The starting design is a 63-residue minibinder, two helices joined by a short loop, set against a nucleotidyltransferase domain-containing protein from Chloroflexota.

Target sequence: MPREYTRTNTRKTNRVARERGATYKTAPARAEFKRVTRKQINAVVQKIVDEFNPEKVILFGSYAYGKPNIDSDVDMLVVMESDERPAPRTSRVIGAVHGKTFPMDLIVRTPAEIAHRLAIGDFFIEEIVGMGKVLYERRTA

Starting binder sequence: MESEEYEELYFILKRLREMLYYKKIYLLRKADENGISADVEMDIESLFHRFKRILRRIRRRLR

Backbone model:
Amino acid sequence: MPREYTRTNTRKTNRVARERGATYKTAPARAEFKRVTRKQINAVVQKIVDEFNPEKVILFGSYAYGKPNIDSDVDMLVVMESDERPAPRTSRVIGAVHGKTFPMDLIVRTPAEIAHRLAIGDFFIEEIVGMGKVLYERRTA
Amino acid sequence: MESEEYEELYFILKRLREMLYYKKIYLLRKADENGISADVEMDIESLFHRFKRILRRIRRRLR
Repeated sequence: MPREYTRTNTRKTNRVARERGATYKTAPARAEFKRVTRKQINAVVQKIVDEFNPEKVILFGSYAYGKPNIDSDVDMLVVMESDERPAPRTSRVIGAVHGKTFPMDLIVRTPAEIAHRLAIGDFFIEEIVGMGKVLYERRTA
Repeated sequence: MESEEYEELYFILKRLREMLYYKKIYLLRKADENGISADVEMDIESLFHRFKRILRRIRRRLR
């Protein structure tokens, strides 16, 4: 039974060995980069605002302070109260914007989490807060 | 020459990110059971985000 359980498998993984043949598309296509517009971004932000009543939504990454390209996601930090752990909370917000028409990457944090991460020197949060563009901020007005 | 080395590096890193992405989802789905603190969870999310940004920069240089 276990006599032959050798792992002859090593060679047969195949998974990565075919990467060069897998894409088989070497022609430099005229990859037409369509920049995601602020109007498209604002539509998603409004849906998040309507469903989650966040305190703030911050655009960061290449769409905020860089040069986006065809591979860029629209990166946003959503600040809202929640009793959930970060990952399930993020999944729920992503699910609510299901059917988006452009690539996006969402990070969802509570105000207390933001304050804590800044206090311990989280360079990622520092970059977002310091360089990001506020797309929405809740006020009584 | 050097371009060939960068192409191989990109392929390796892209593959590694793909393999780790599924393990990340699996682990974080049960973060409490796996003893993963909220701080570590947030660290993992930020690292993956930064990984994607670096990978895109490398890809641009291959063109």

The binder's second helix makes most of the contacts. Its acidic beginning faces target Arg85, Arg109 and Arg117, its middle lies against target Phe60, Ile107 and Phe124, and its basic end meets target Asp71, Asp73 and Asp105. Every structure and binding verdict here comes from computation, with nothing measured. Each round mutates the binder and is compared with the baseline, the best design so far.

In the first round, is there any binding benefit from S37D and M42R? Loop residue Ser37 grazes target Arg85, while Met42, in the second helix, rests against target Pro86, Arg109, Glu113 and Arg117.

Prediction: None, the pair is a large liability. No reliable bound arrangement emerges. An arginine placed between two target arginines could be repelled, though Asp37 may share the blame.

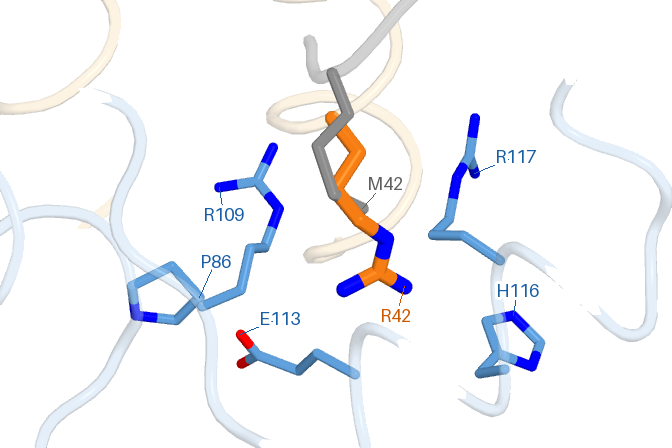
M42R beside target Pro86, Arg109, Glu113 and Arg117, with the old side chain gray, the new one orange and target residues blue. In every panel, a dashed line is a polar contact in that particular model; the text follows the consensus of the predictions, so the two can differ.

Does binding go down after R53N? Arg53, in the second helix, forms a salt bridge with target Glu127.

Prediction: No, it stays about level. Asn53 finds no lasting partner, the binder shifts, and its His49 stops leaning on target Asp105 and Ile107. The salt bridge seems dispensable, and the baseline is unchanged.

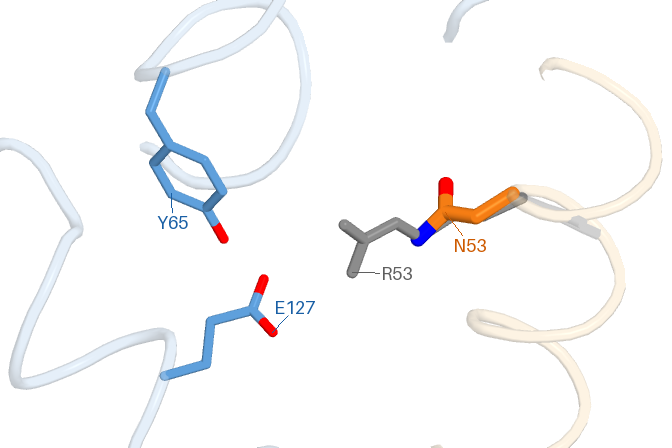
R53N with target Tyr65 and Glu127.

True or false: A31L with I36T strengthens binding. Ala31, in the first helix, only brushes target Arg85, and loop residue Ile36 shares a backbone hydrogen bond with it.

Prediction: False; binding is essentially unchanged. Thr36 keeps the bond, while Leu31 has no regular partner. The binder moves, gaining first-helix links to target Asp73, Met104 and Asp105 but losing the contacts of Leu28 with target Ala87 and Glu41 with target Pro86. These may cancel out, and neither mutation is kept.

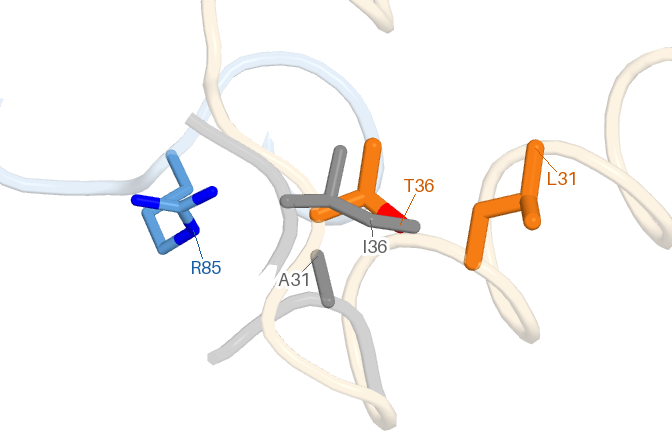
I36T and A31L with target Arg85.

If I36Q and D39Q were made, would binding suffer? Ile36 has its backbone bond to target Arg85. Asp39, early in the second helix, hydrogen-bonds to target His116 and pairs with target Arg117.

Prediction: Yes, it would suffer badly. The binder's placement becomes uncertain. Glutamine lacks the charge for the Arg117 salt bridge, a plausible cost, but the loop mutation could matter too.

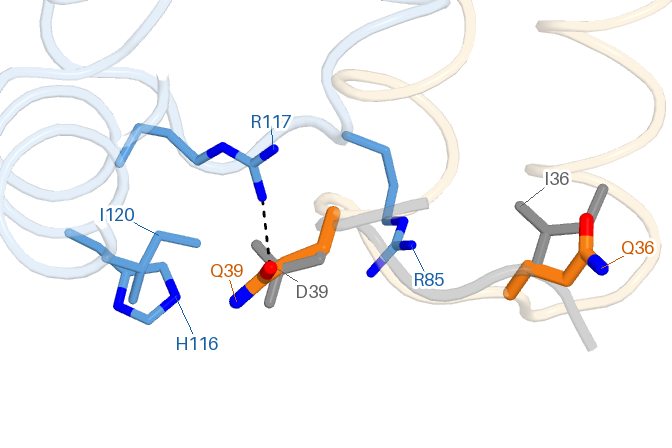
D39Q and I36Q with target Arg85, His116 and Arg117.

How do L28V and K52Q affect affinity? Leu28, in the first helix, touches target Ala87, and Lys52, in the second, bridges target Asp73 and Asp105.

Prediction: Affinity falls sharply, leaving no dependable model of the complex. Removing a positive charge between two aspartates is the likelier cause, since the Leu28 contact disappears harmlessly in round three, but neither mutation is tested alone.

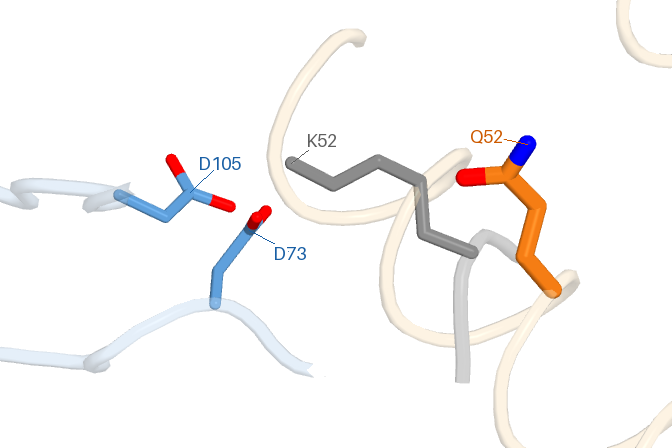
K52Q overlaid on the earlier pose, with target Asp73 and Asp105.

Is anything gained from E7P and D39S? Glu7, in the first helix, has no consistent target contact, whereas Asp39 holds target His116 and Arg117.

Prediction: No, binding is weaker, and the binder has no clear position. Serine gives up the salt bridge and proline may disrupt the helix, so either could be responsible.

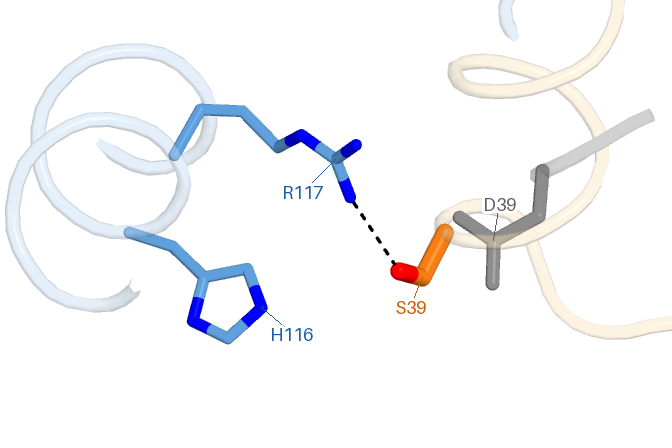
D39S with target His116 and Arg117.

After R15V and R59K, does binding drop? Arg15, in the first helix, skims target Val16. Arg59, late in the second, lies against target Asp71 in a salt bridge.

Prediction: Yes, steeply, with no trustworthy fit. The contacts do not explain this well, as lysine keeps the charge and Arg15 contributes little. Valine's poor liking for helices might play a part.

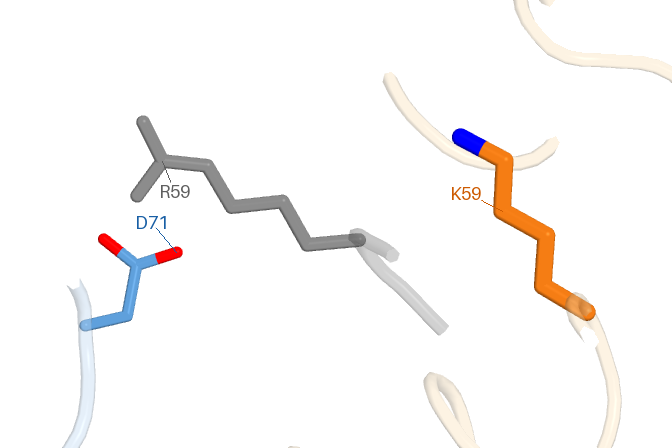
R59K overlaid on the earlier pose, with target Asp71.

True or false: M42I tightens binding. Met42 nestles among target Pro86, Arg109, Glu113 and Arg117.

Prediction: False; binding gets much weaker, and the complex is no longer well defined. This lone mutation shows that being hydrophobic is not enough here. Slim, flexible methionine probably fits between the long target side chains in a way that branched isoleucine cannot.

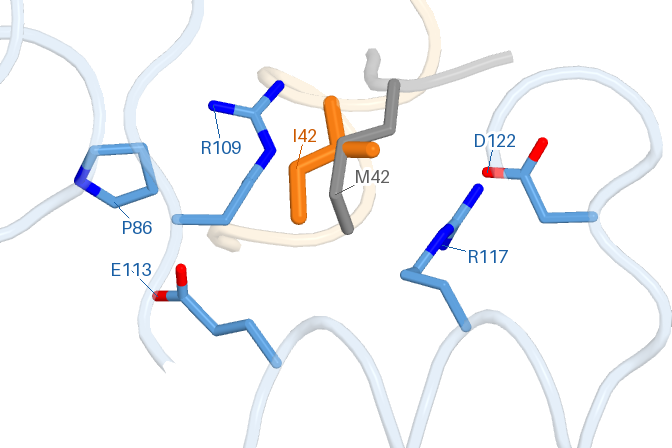
M42I with target Pro86, Arg109, Glu113 and Arg117.

Would binding suffer with D39F and R53E? Asp39 engages target His116 and Arg117, and Arg53 pairs with target Glu127.

Prediction: Yes, severely; no convincing arrangement is found. Phenylalanine cannot form a salt bridge, and Glu53 could repel target Glu127. Every variant lacking Asp39 has done worse, which suggests it matters, although each carries a second mutation.

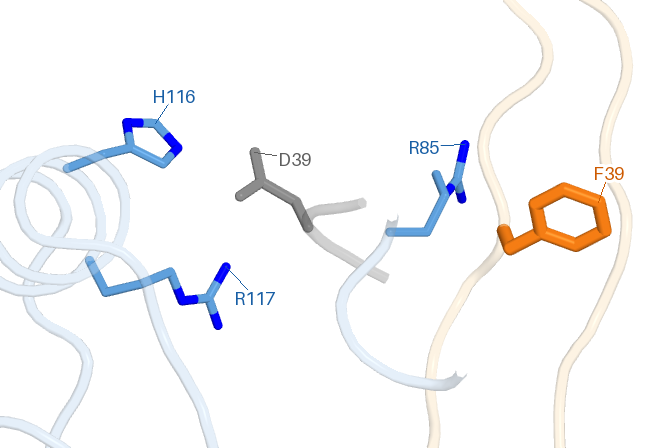
D39F overlaid on the earlier pose, with target Arg85, His116 and Arg117.

What do F11V and R56K do to affinity? Phe11, in the first helix, contacts target Val16. Arg56, in the second, rests on target Ser72 and pairs with target Asp73.

Prediction: There is no discernible effect. Val11 loses touch with the target, Lys56 merely grazes target Asp71, Ser72 and Asp73, and binder Leu28 leaves target Ala87. These contacts look secondary. The starting design remains the baseline.

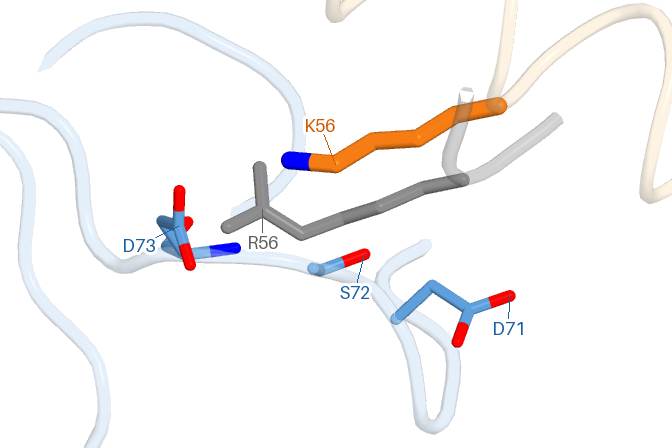
R56K with target Asp71, Ser72 and Asp73.

Do S46T and H49F bring any binding benefit? Both sit midway along the second helix. Ser46 touches target Phe124, while His49 lies among target Phe60, Asp75, Asp105, Ile107 and Phe124 and hydrogen-bonds to Asp105.

Prediction: Yes, binding benefits, and both mutations enter the baseline. Thr46 stays on target Phe124. Phe49 gives up the hydrogen bond but keeps the same neighbors and adds target Leu106. A nonpolar ring and an extra methyl group probably suit this partly hydrophobic patch, though their shares cannot be separated.

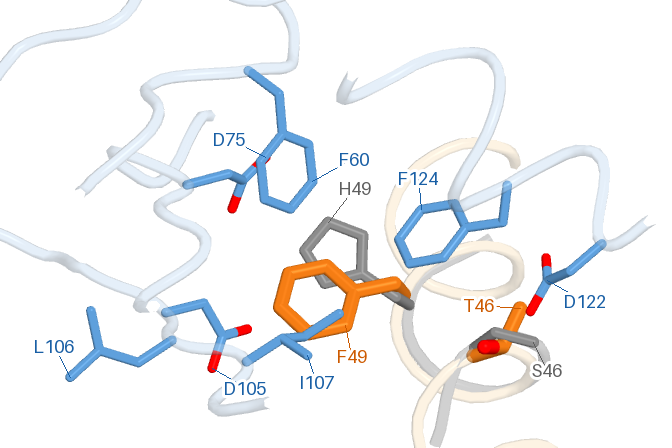
H49F and S46T with target Phe60, Asp75, Asp105, Leu106, Ile107 and Phe124.

Does binding weaken after I36L and A38V? Ile36 makes the loop's backbone bond to target Arg85, and Ala38, at the start of the second helix, sits against target Pro86.

Prediction: Yes, greatly, and the binder's position cannot be pinned down. A backbone bond needs no particular side chain, so the contacts offer no clear reason. Leucine might reshape the loop, or valine might crowd its neighbors.

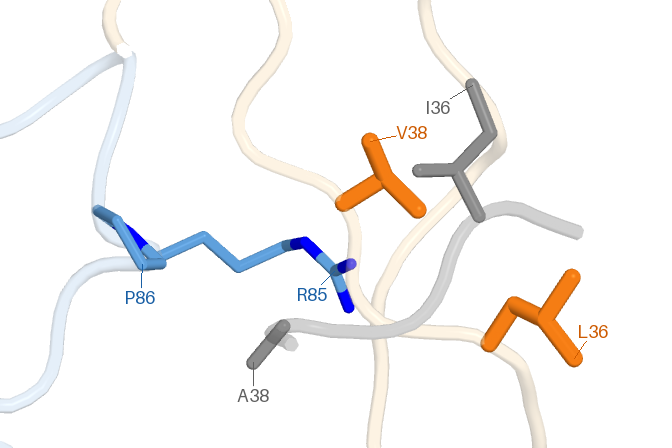
A38V and I36L overlaid on the earlier pose, with target Arg85 and Pro86.

True or false: A38V with E41Y strengthens binding. Ala38 touches target Pro86. Glu41, a turn further on, lies along target Arg85, Pro86 and Ala87, with a salt bridge to the arginine and a hydrogen bond to the alanine's backbone.

Prediction: True, binding improves, and the pair joins the baseline. Val38 stays on target Pro86, and Tyr41 covers Pro86 and Ala87 without the old polar links. The binder shifts: its Tyr10 and Lys14 reach target Asp71, and its Arg17 pairs with target Asp73, while its Leu28, Ser37 and Met42 each lose a contact. A ring against proline and a more engaged first helix may explain the gain. Valine's acceptance here also casts suspicion on I36L in the previous round.

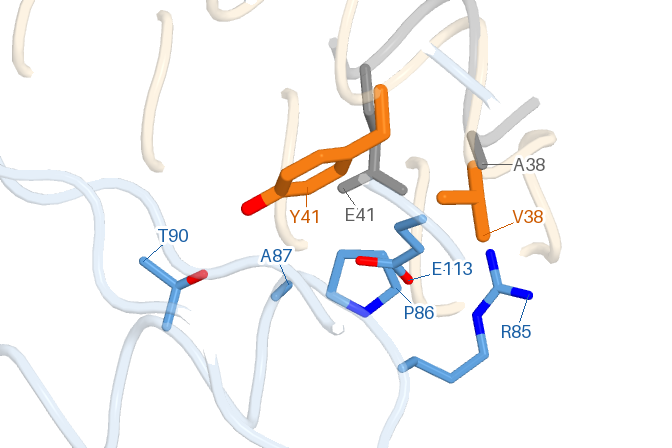
E41Y and A38V, with the old binder overlaid on the new pose, beside target Arg85, Pro86 and Ala87.

If R29Y and F49Y were made, would binding be hurt? Arg29, in the first helix, is in faint contact with target Ala87. Phe49 is surrounded by target Phe60, Asp75, Asp105, Ile107 and Phe124.

Prediction: Yes, heavily, and no credible complex results. Tyrosine's added hydroxyl may not fit a site that accommodates histidine and phenylalanine, but R29Y cannot be ruled out.

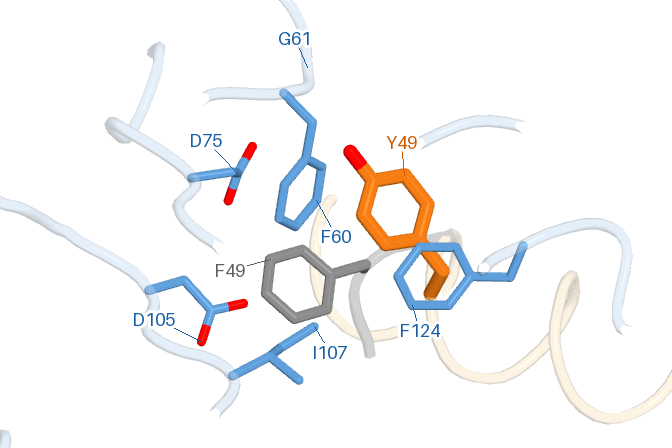
F49Y with target Phe60, Asp75, Asp105, Ile107 and Phe124.

What is the effect of R17V and V38E on affinity? Arg17, in the first helix, has a salt bridge to target Asp73, and Val38 leans on target Pro86.

Prediction: Affinity decreases. Val17 makes no lasting contact, and Glu38, still on target Pro86, comes close to the like charge of target Glu113. The binder shifts, parting its Tyr10 from target Asp71 and its Arg60 from target Lys67. Lost attraction and new repulsion probably both contribute.

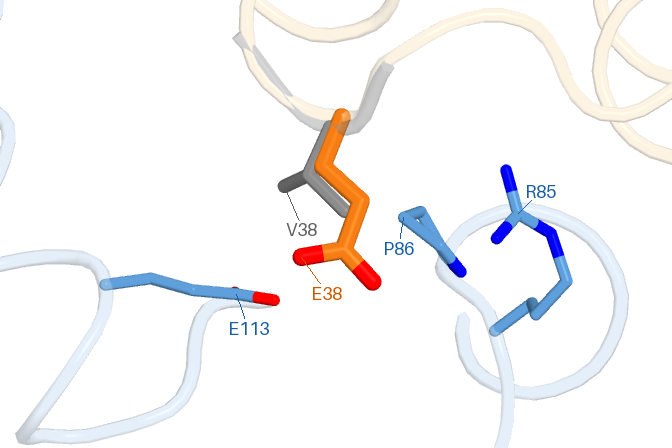
V38E with target Arg85, Pro86 and Glu113.

Is there any binding benefit from R59M? In the current baseline, Arg59 rests against target Ile70 and no longer has its original salt bridge.

Prediction: Yes, binding is stronger, and the mutation is carried forward. Met59 settles on target Asp71. As the binder adjusts, its Arg17 touches Asp71 and hydrogen-bonds to that residue's backbone, its Tyr21 meets target Asp105, and its Arg60 leaves target Lys67. With binder Lys14 already pairing with Asp71, a neutral side chain may let the first helix sit better.

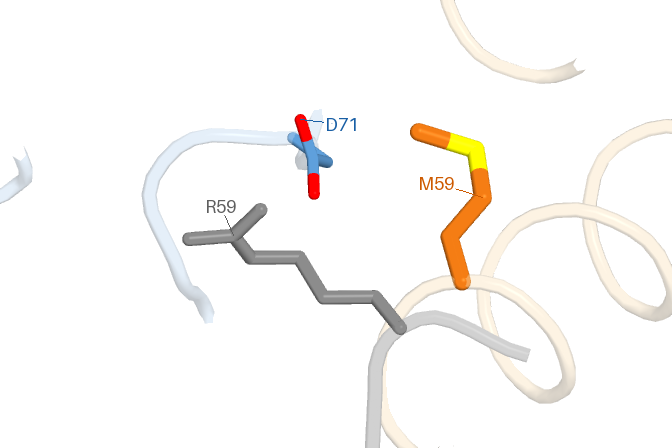
R59M, with the old binder overlaid on the new pose, beside target Asp71.

Does binding decline after Y21R? Tyr21, in the first helix, lies against target Asp105.

Prediction: Yes, by a wide margin, and the binder loses any well-defined placement. Arginine might seem a natural partner for aspartate, but binder Lys24 and Lys52 are already close by. Another positive charge may crowd them while sacrificing the ring's packing.

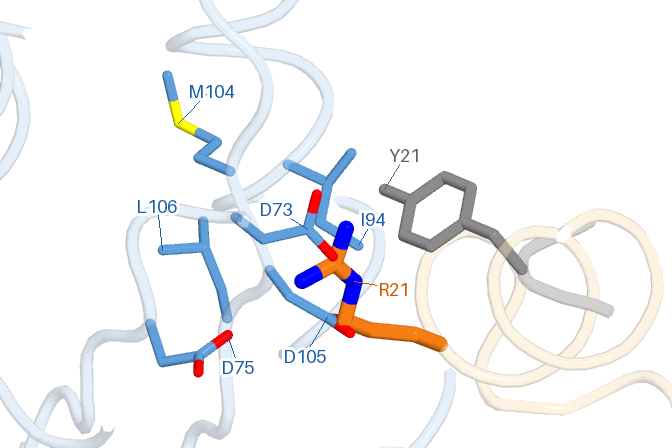
Y21R overlaid on the earlier pose, with target Asp73, Asp75, Met104 and Asp105.

The best design overall carries A38V, E41Y, S46T, H49F and R59M. It is predicted to bind far better than the start, with a confidently modelled interface.

Final binder sequence: MESEEYEELYFILKRLREMLYYKKIYLLRKADENGISVDVYMDIETLFFRFKRILRRIMRRLR

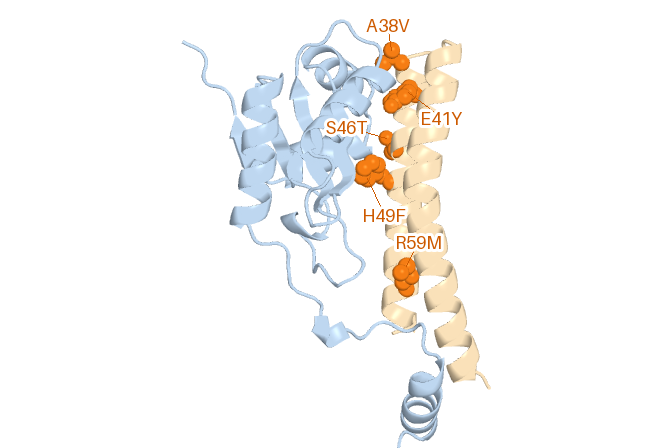
The final complex, with the target pale blue, the binder pale orange and side chains that differ from the start as orange spheres.

What does this target want from a binder? The predictions favor a second helix with nonpolar contacts set between matched charges. Binder Phe49 and Thr46 cover the patch around target Phe124, Val38 and Tyr41 cover target Pro86, and flexible Met42 fits among target Arg109, Glu113 and Arg117. Acidic binder residues face the target's arginines: Asp32 at Arg85, Asp39 and Asp43 at Arg117, and Glu45 at Arg109. Binder Lys14, Lys24 and Lys52 meet the target's aspartates, supported by Tyr10, Arg17, Tyr21 and neutral Met59. The salt bridges of binder Arg53 and Arg56 appear less important.

The clearest substitutions to avoid, each tested alone, are isoleucine at binder position 42 and arginine at 21. Paired mutations give more tentative warnings against removing the charge at 39 or 52, and against leucine or glutamine at 36, glutamate at 38, arginine at 42 and tyrosine at 49.